# Fitting a nanobody to a bacterial chromate resistance protein

A phenylalanine on one of the target's helices, next to a pair of arginines, is the landmark of this site on a bacterial chromate resistance protein. The binder is a nanobody, and each chain is numbered sequentially rather than by an antibody convention. All structures and binding outcomes here are a model's predictions, not measurements.

Target: MATWITRERPKIDRIACPWLIRRFVDPAAEFLYVPTDRVFAVAKETGATPYDIPGADPFSHDGELCTFDAFLQHYRLDDPALHRLAVIVRGADTARHDLAPEASGLHAISMGLSAIIPDDHAMLEQGMVIYDALYAWCRGDAGEVHNWTPPKAAASAEGPVNAVGQDVVEEASEESFPASDPPSHTPIARPGAPKSR

Starting nanobody: EVQLVESGGGLVQPGGSLTLSCAASGFTVSDYLIAWYRQAPGKKRELVAGIRSNGATNYMDSVKGRFTISRDNAKNSVYLQMNSLRAEDTAVYYCATDLEYGYGYIEGFYDLWGQGTLVTVSS

Backbone model:
């Protein structure tokens, strides 16, 4: 069990990173949000790991890279959908909305949610849903591909893609495949699968 | 045929032990993250433990120190050893995986689930 700590009033990186940790690193991870001047003191008292605050190496911004990128590098997460998501998060978090078409939308939604949800843990709870959805988008919604027989039968023939090699070149093509063709007969009918949260 | 089949559930006294099995067919279990979930009546399904393709394990705090997940590649199976059982461990236990990627703990992407095995912890 690991505890992570950052500044209160999270918006983008301080929500995206907890999502990444819970989904790909430690599903039992706990998160603390405290005033900025208390982060390192509380970390020392509790053993929590600081992130996304100056002095929280290796889990902080590095040049043009955001804290989310630092987590991917540190944990060597090769998932190609995660690397596509990282471009969106970086764009939204660093005001580089030109990096991905989703970046300005993620920024707007995150700022709006922060404005209406004063409790940081309630904000994290909403962020978990947002980033699950954005990750599904970045995967090209493989579930819809599995339920659909496309005119070109090659969509999944290669299996999982290399996380490093294709994130920039494929972004526009991959984004157009799944968005317009939801499965008509099996949206939630998978046996034993829970409904989405 | 691609499937997961759980077994080993039953009635056990508080403080007792059980071993659940998750047998995979139609795919190689060691290529995927395999997760154990449980669902008590009237409650949401919740993650219990997982084992990654590289053998690394994760546990939720409610079971850490009491449950041990393991994998036997020769039998293409995953096991959940449950010790020091408590009444709140009473649930139907499922094993599951995300056949497309097999990397993360995102329940909504898990498209292969077993049928479940009931564990009842009762005096």
């Amino acid at each position: 069990m690991a505890t992570w700590i950052t500044r209160e009033r999270p918006k983008i990186d301080r929500i995206a990173c907890p999502w990444l940790i819970r989904r790909f690193v430690d599903p039992a991870a706990e998160f603390l949000y405290v005033p900025t001047d208390r982060v390192f003191a509380v970390a020392k008292e509790t053993g929590a790991t600081p992130y996304d605050i100056p002095g929280a190496d290796p889990f902080s911004h590095d040049g043009e890279l955001c804290t989310f990128d630092a987590f991917l590098q540190h944990y060597r997460l090769d998932d190609p959908a995660l690397h596509r998501l990282a471009v969106i998060v970086r764009g939204a978090d660093t005001a580089r909305h030109d990096l991905a078409p989703e970046a300005s939308g993620l920024h707007a939604i995150s700022m709006g949610l922060s404005a209406i949800i004063p409790d940081d843990h309630a904000m994290l709870e909403q962020g978990m849903v947002i980033y699950d959805a954005l990750y599904a988008w970045c995967r090209g919604d493989a579930g819809e591909v599995h339920n659909w027989t496309p005119p070109k039968a090659a969509a999944s023939a290669e299996g999982p893609v290399n996380a490093v090699g294709q994130d920039v070149v494929e972004e526009a093509s991959e984004e157009s495949f799944p968005a317009s063709d939801p499965p008509s007969h099996t949206p939630i009918a998978r046996p034993g699968a829970p409904k989405s949260r | 045929e691609v499937q997961l089949v759980e077994s080993g559930g039953g009635l056990v006294q508080p403080g007792g032990s059980l071993t659940l099995s998750c047998a995979a067919s139609g795919f190689t279990v060691s290529d995927y993250l395999i997760a154990w979930y449980r669902q008590a009546p009237g409650k949401k399904r919740e993650l219990v433990a997982g084992i990654r393709s590289n053998g690394a394990t994760n546990y939720m705090d409610s079971v850490k120190g009491r449950f041990t997940i393991s994998r036997d590649n020769a039998k293409n199976s995953v096991y959940l050893q449950m010790n020091s059982l408590r009444a709140e461990d009473t649930a139907v236990y499922y094993c599951a995986t995300d056949l497309e990627y097999g990397y993360g703990y995102i329940e909504g992407f898990y498209d292969l689930w077993g049928q479940g095995t009931l564990v009842t912890v009762s005096s």

At the start, the nanobody's CDR2 loop hydrogen-bonds to the backbone of that phenylalanine, Phe24, and its neighbor Val25. The framework rests against target Pro27, while CDR3 reaches from target Arg23 to the helix carrying Tyr135 and Arg139. Each variant is built from and compared with the working design, the best so far.

## 1. E100R

Problem: Glu100 in CDR3 is acidic. What does reversing its charge with E100R do?

Solution: The swap is computed to be neutral and is not kept. A salt bridge to target Arg139 gives way to two nearby positive charges, and the pose shifts. That bridge therefore seems dispensable.

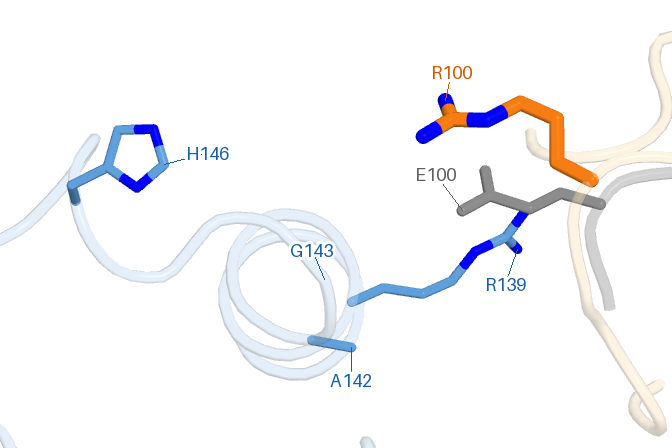
E100R, with the old side chain gray, the new one orange, and target residues including Arg139 and His146 blue. In every panel, a dashed line is a polar contact in that particular model; a bond that most other predictions lack is treated as absent in the text.

## 2. E100R and F109L

Problem: What if E100R comes with a second CDR3 swap, F109L?

Solution: The pair is computed to be favorable, and both swaps enter the working design. Leu109 retains the phenylalanine's contacts with target Tyr135 and Arg139 but loses Ala136. In the shifted pose, Arg100 is again near Arg139, which binder Tyr101 no longer touches. Since E100R alone changes little, leucine probably supplies the gain, at least alongside Arg100, perhaps by fitting the helix more easily.

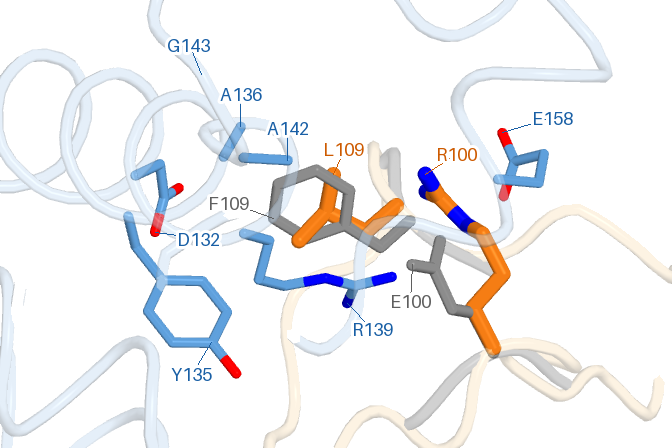
F109L and E100R with target residues including Tyr135, Ala136 and Arg139.

## 3. L109E

Problem: How does an acid, introduced by L109E, compare with leucine?

Solution: It is computed to be strongly unfavorable, so leucine stays. Glutamate might seem a natural partner for target Arg139, but no reliable pose emerges. Leucine's nonpolar contact with target Tyr135 and Arg139 probably matters more than an opposite charge.

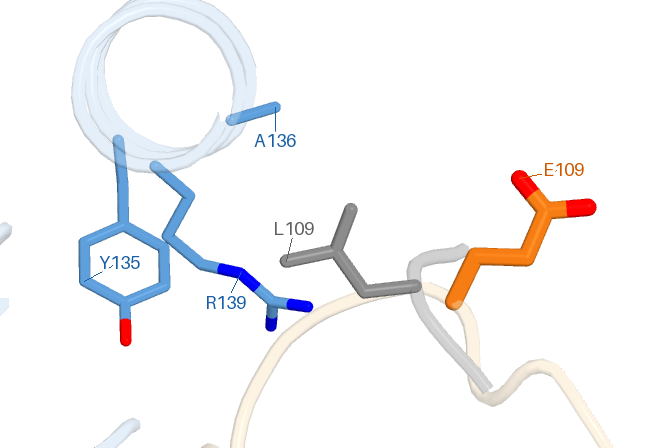
L109E laid onto the earlier pose, with target Tyr135, Ala136 and Arg139.

## 4. Y105D

Problem: Y105D trades a CDR3 ring for a short acid. What follows?

Solution: This variant is computed to be highly unfavorable and is dropped. Tyr105 lies against target Pro27 and shares a backbone hydrogen bond with Arg23. In a different pose, Asp105 instead touches target Met111 and forms salt bridges with Lys11 and Arg14. These apparently cannot replace the original fit.

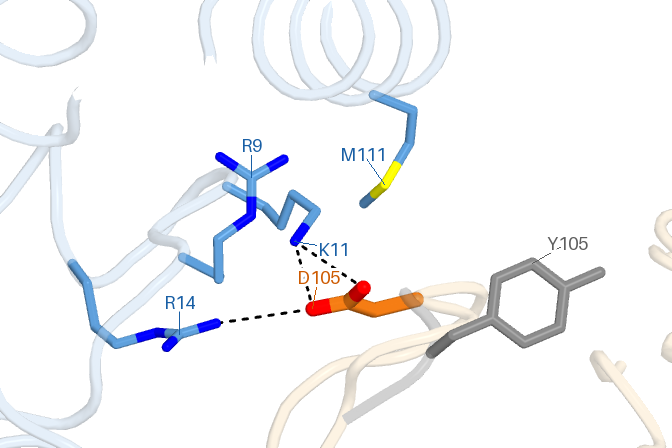
Y105D with target Lys11, Arg14 and Met111, the old binder laid onto the new pose.

## 5. Y103D and I106T

Problem: How does CDR3 respond to two smaller, polar residues, Y103D and I106T?

Solution: Together they are computed to be unfavorable, and neither is kept. Tyr103 touches target Phe24 and Asp79, whereas Asp103 only grazes Phe24. Ile106 meets target Arg23, Phe24, Asp132 and Tyr135, whereas Thr106 retains only Asp132. Lost packing is a plausible cause, although binder Arg52 gains contact with Phe24, and neither swap can be singled out.

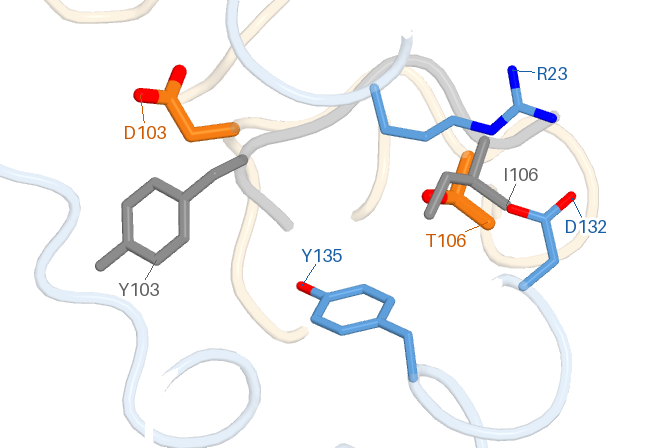
I106T and Y103D with target Arg23, Asp132 and Tyr135, the old binder laid onto the new pose.

## 6. Y105K

Problem: Does a positive charge, from Y105K, suit position 105?

Solution: Lysine is computed to be very unfavorable, and tyrosine remains. The model cannot place this variant with confidence. With both charges faring badly, the ring against target Pro27 looks important.

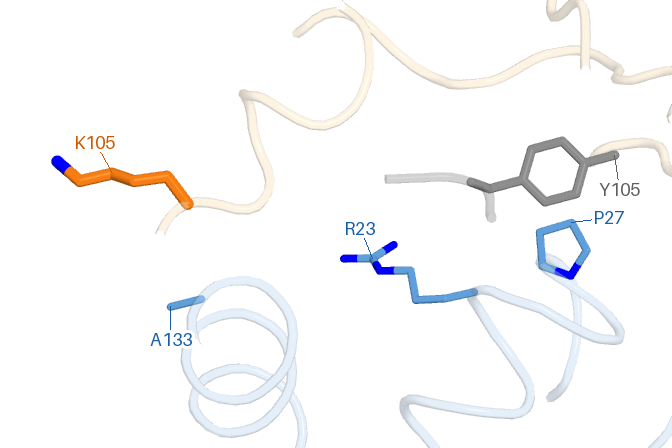
Y105K laid onto the earlier pose, with target Arg23, Pro27 and Ala133.

## 7. R52Y

Problem: What happens when R52Y puts an aromatic ring in CDR2?

Solution: The change is computed to be sharply unfavorable and is discarded. Arg52 hydrogen-bonds to the backbone of target Phe24, while the variant has no dependable pose. Tyrosine may lack the reach and flexibility to make that bond.

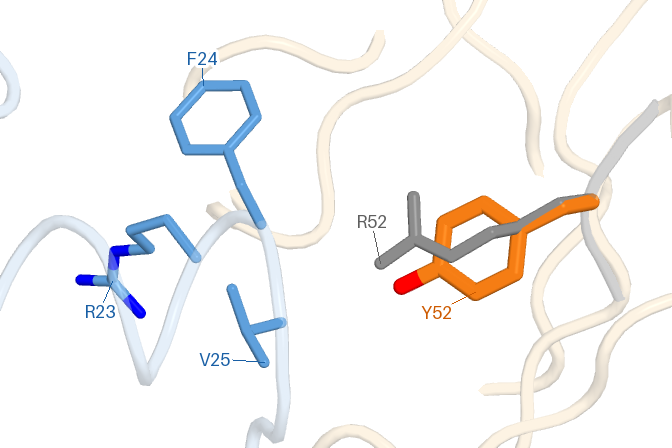
R52Y laid onto the earlier pose, with target Arg23, Phe24 and Val25.

## 8. G104I

Problem: G104I gives a CDR3 glycine a branched side chain. Does the bulk matter?

Solution: It is computed to make little difference, so glycine stays. Gly104 skims target Arg23 and Phe24, while Ile104 settles against Phe24 and Tyr135. The shifted pose adds other contacts, including a salt bridge from binder Arg100 to target Asp141, but binder Ile106 loses Phe24. Gains and losses may cancel.

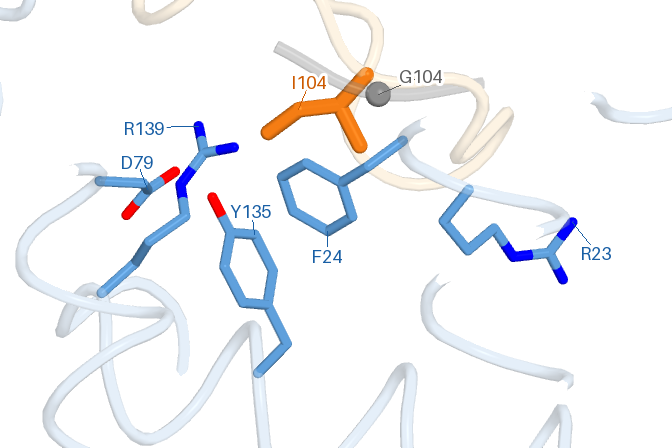
G104I with target residues including Arg23, Phe24 and Tyr135.

## 9. Y103S

Problem: What comes of shrinking Tyr103 with Y103S?

Solution: The computed result is essentially unchanged, and the swap is not adopted. Serine only brushes target Phe24 and Asp79, where the ring sits snugly, while binder Tyr101 picks up target Pro80 and Arg139. The ring at 103 appears replaceable.

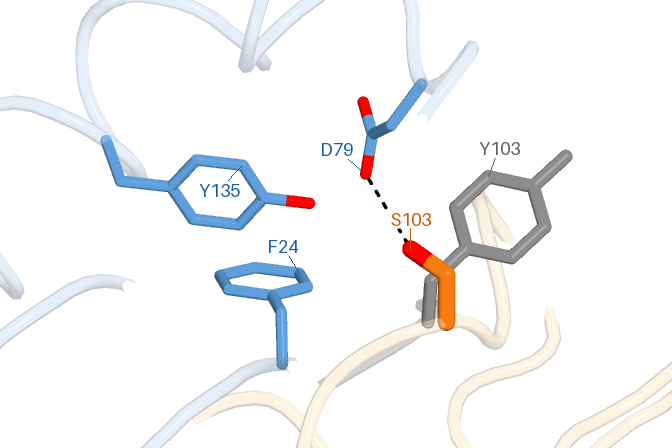
Y103S with target Phe24, Asp79 and Tyr135.

## 10. L109Q

Problem: How does position 109 take to L109Q, polar but uncharged?

Solution: Glutamine is computed to be strongly unfavorable, leaving leucine in place. The pose shifts, and a hydrogen bond to target Arg139 replaces packing against Tyr135 and Arg139. Like L109E, this suggests a preference for nonpolar surface here.

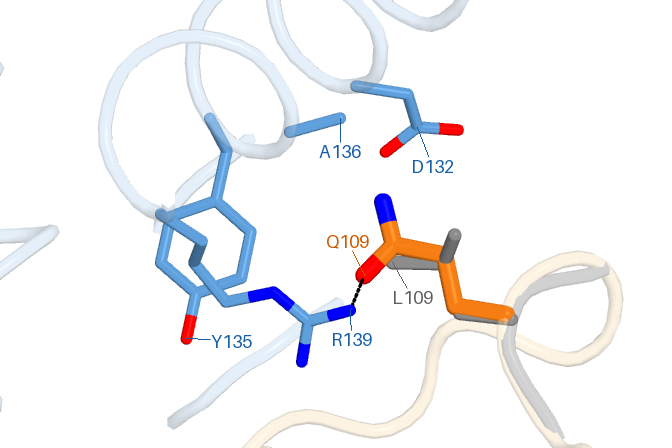
L109Q with target Tyr135, Ala136 and Arg139, the old binder laid onto the new pose.

## 11. Y105F

Problem: Y105F removes only a hydroxyl group. What is the effect?

Solution: The swap is computed to be neutral, and tyrosine is retained. Despite a shifted pose, Phe105 keeps the backbone bond to target Arg23 and the contact with Pro27, and also leans on Arg23. The ring seems to count for more than the hydroxyl.

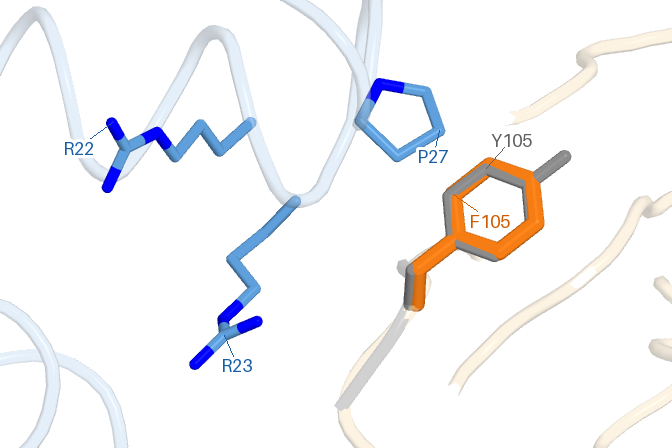
Y105F with target Arg22, Arg23 and Pro27, the old binder laid onto the new pose.

## 12. N58W and Y105Q

Problem: What if CDR2 gains a ring through N58W while CDR3 loses one through Y105Q?

Solution: By a wide margin, the combination is computed to be unfavorable and is set aside. The pose shifts, yet both positions still touch target Pro27, and Gln105 keeps the backbone bond to target Arg23. The contacts do not explain the drop, and neither swap is tested alone.

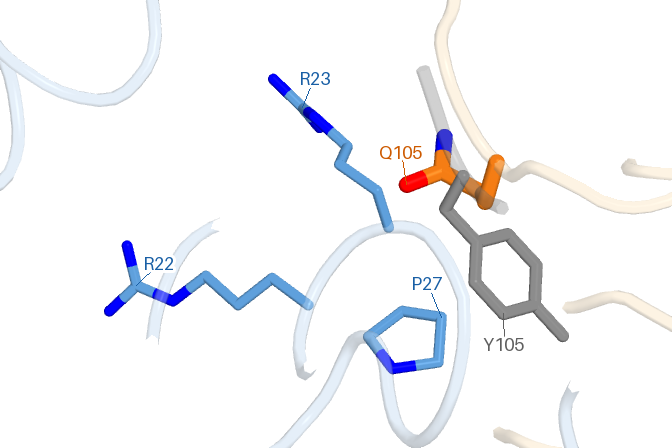
Y105Q with target Arg22, Arg23 and Pro27, the old binder laid onto the new pose.

## 13. Y103E

Problem: How does Y103E, a flexible acid in place of a ring, fare?

Solution: Glutamate is computed to be favorable and joins the working design. The pose shifts, and tyrosine's packing against target Phe24 and Asp79 gives way to glancing contact with Arg23 and Phe24. No new bond accounts for the gain. Because serine is neutral here, removing the ring is unlikely to be the whole reason.

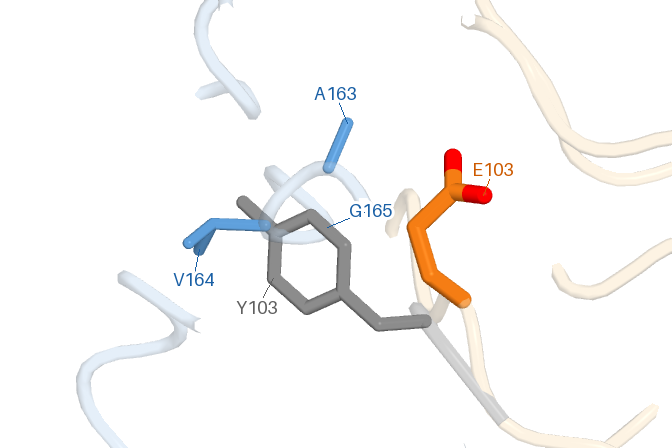
Y103E with target Ala163, Val164 and Gly165, the old binder laid onto the new pose.

## 14. I106E and G108N

Problem: What results from making CDR3 more polar with I106E and G108N?

Solution: The two are computed to be highly unfavorable, and neither carries forward. No trustworthy pose remains. Glutamate may be ill suited to isoleucine's place among target Phe24, Tyr135 and the acidic Asp132. However, Gly108, which has no lasting target contact, could matter for loop shape.

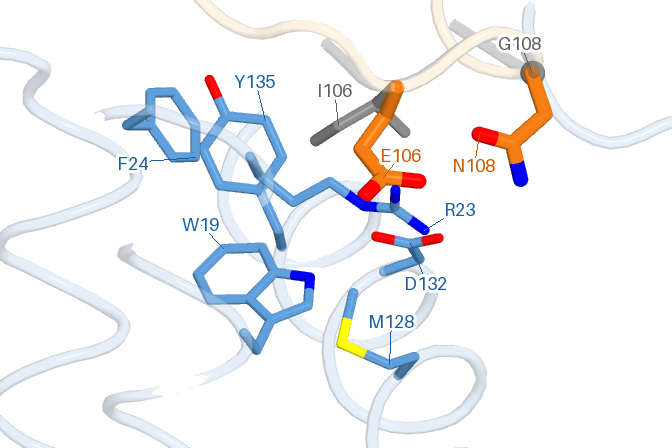
I106E and G108N laid onto the earlier pose, with target Arg23, Phe24, Asp132 and Tyr135.

## 15. S53D

Problem: Does adding an acid to CDR2 with S53D change anything?

Solution: It is computed to be very unfavorable, so serine stays. Neither residue touches the target consistently, suggesting an indirect effect. The pose shifts, bringing binder Glu103 against target Phe24 and near the like-charged Asp79, but the cause remains uncertain.

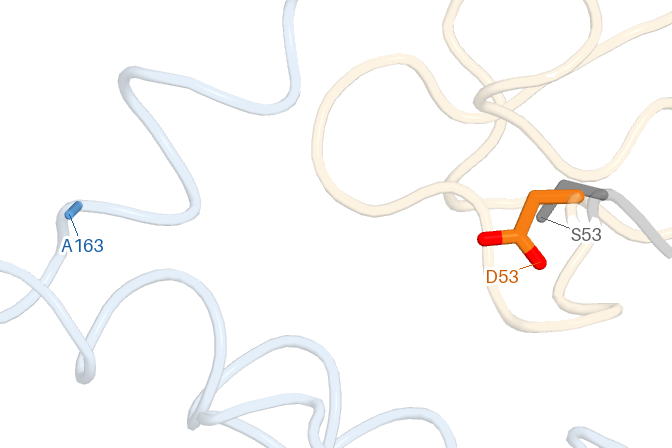
S53D with target Ala163.

## 16. E103L and D111I

Problem: What if two CDR3 acids turn nonpolar, through E103L and D111I?

Solution: This pair is computed to be strongly unfavorable and is not kept. Glu103 only grazes the target and binder Asp111 makes no steady contact, yet the variant cannot be placed reliably. An altered loop shape is possible, and either swap could be responsible.

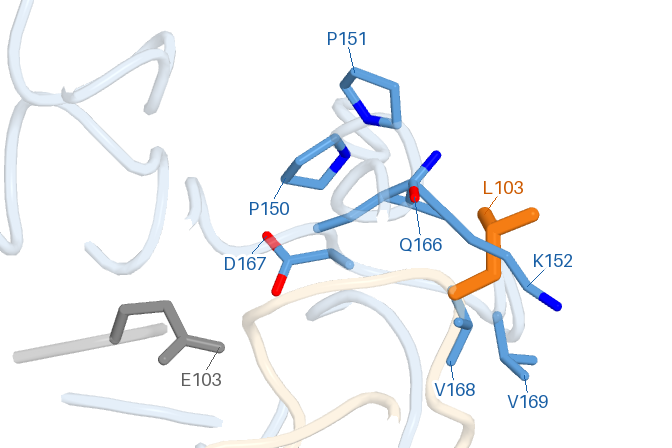
E103L laid onto the earlier pose, with target residues including Pro151, Lys152 and Val168.

## What this target wants

The best design overall carries E100R, Y103E and F109L. It is computed to be far more favorable than the start, with a confidently predicted interface.

Final nanobody: EVQLVESGGGLVQPGGSLTLSCAASGFTVSDYLIAWYRQAPGKKRELVAGIRSNGATNYMDSVKGRFTISRDNAKNSVYLQMNSLRAEDTAVYYCATDLRYGEGYIEGLYDLWGQGTLVTVSS

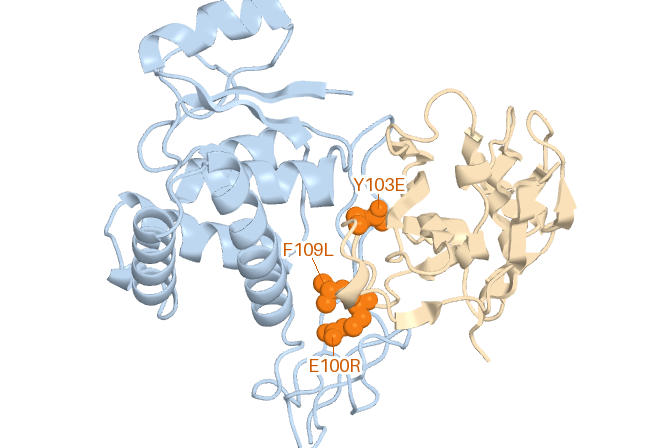
The whole final complex, with the target pale blue, the binder pale orange and the side chains from E100R, Y103E and F109L as orange spheres.

The predictions favor an aromatic ring at binder position 105, against target Pro27, and a modestly sized nonpolar residue, leucine, at 109, against target Tyr135 and Arg139. They also favor Arg52, bonded to the backbone of target Phe24. Ile106, which spans target Phe24 and Tyr135, looks worth keeping, though it is only changed in paired swaps. At the edge of the interface, glutamate is preferred at 103 for reasons the contacts leave open.

Other modelled contacts complete the interface. Binder Leu47, Asn58 and Met60 gather around target Pro27, while binder Asp98 and Arg100 form salt bridges with target Arg139 and Asp141, respectively. Their individual value is not established.

The predictions argue against charges at 105, polar side chains at 109, tyrosine at 52 and aspartate at 53. At 105 and 109 especially, they favor preserving close nonpolar contact over trading it for a new hydrogen bond or salt bridge.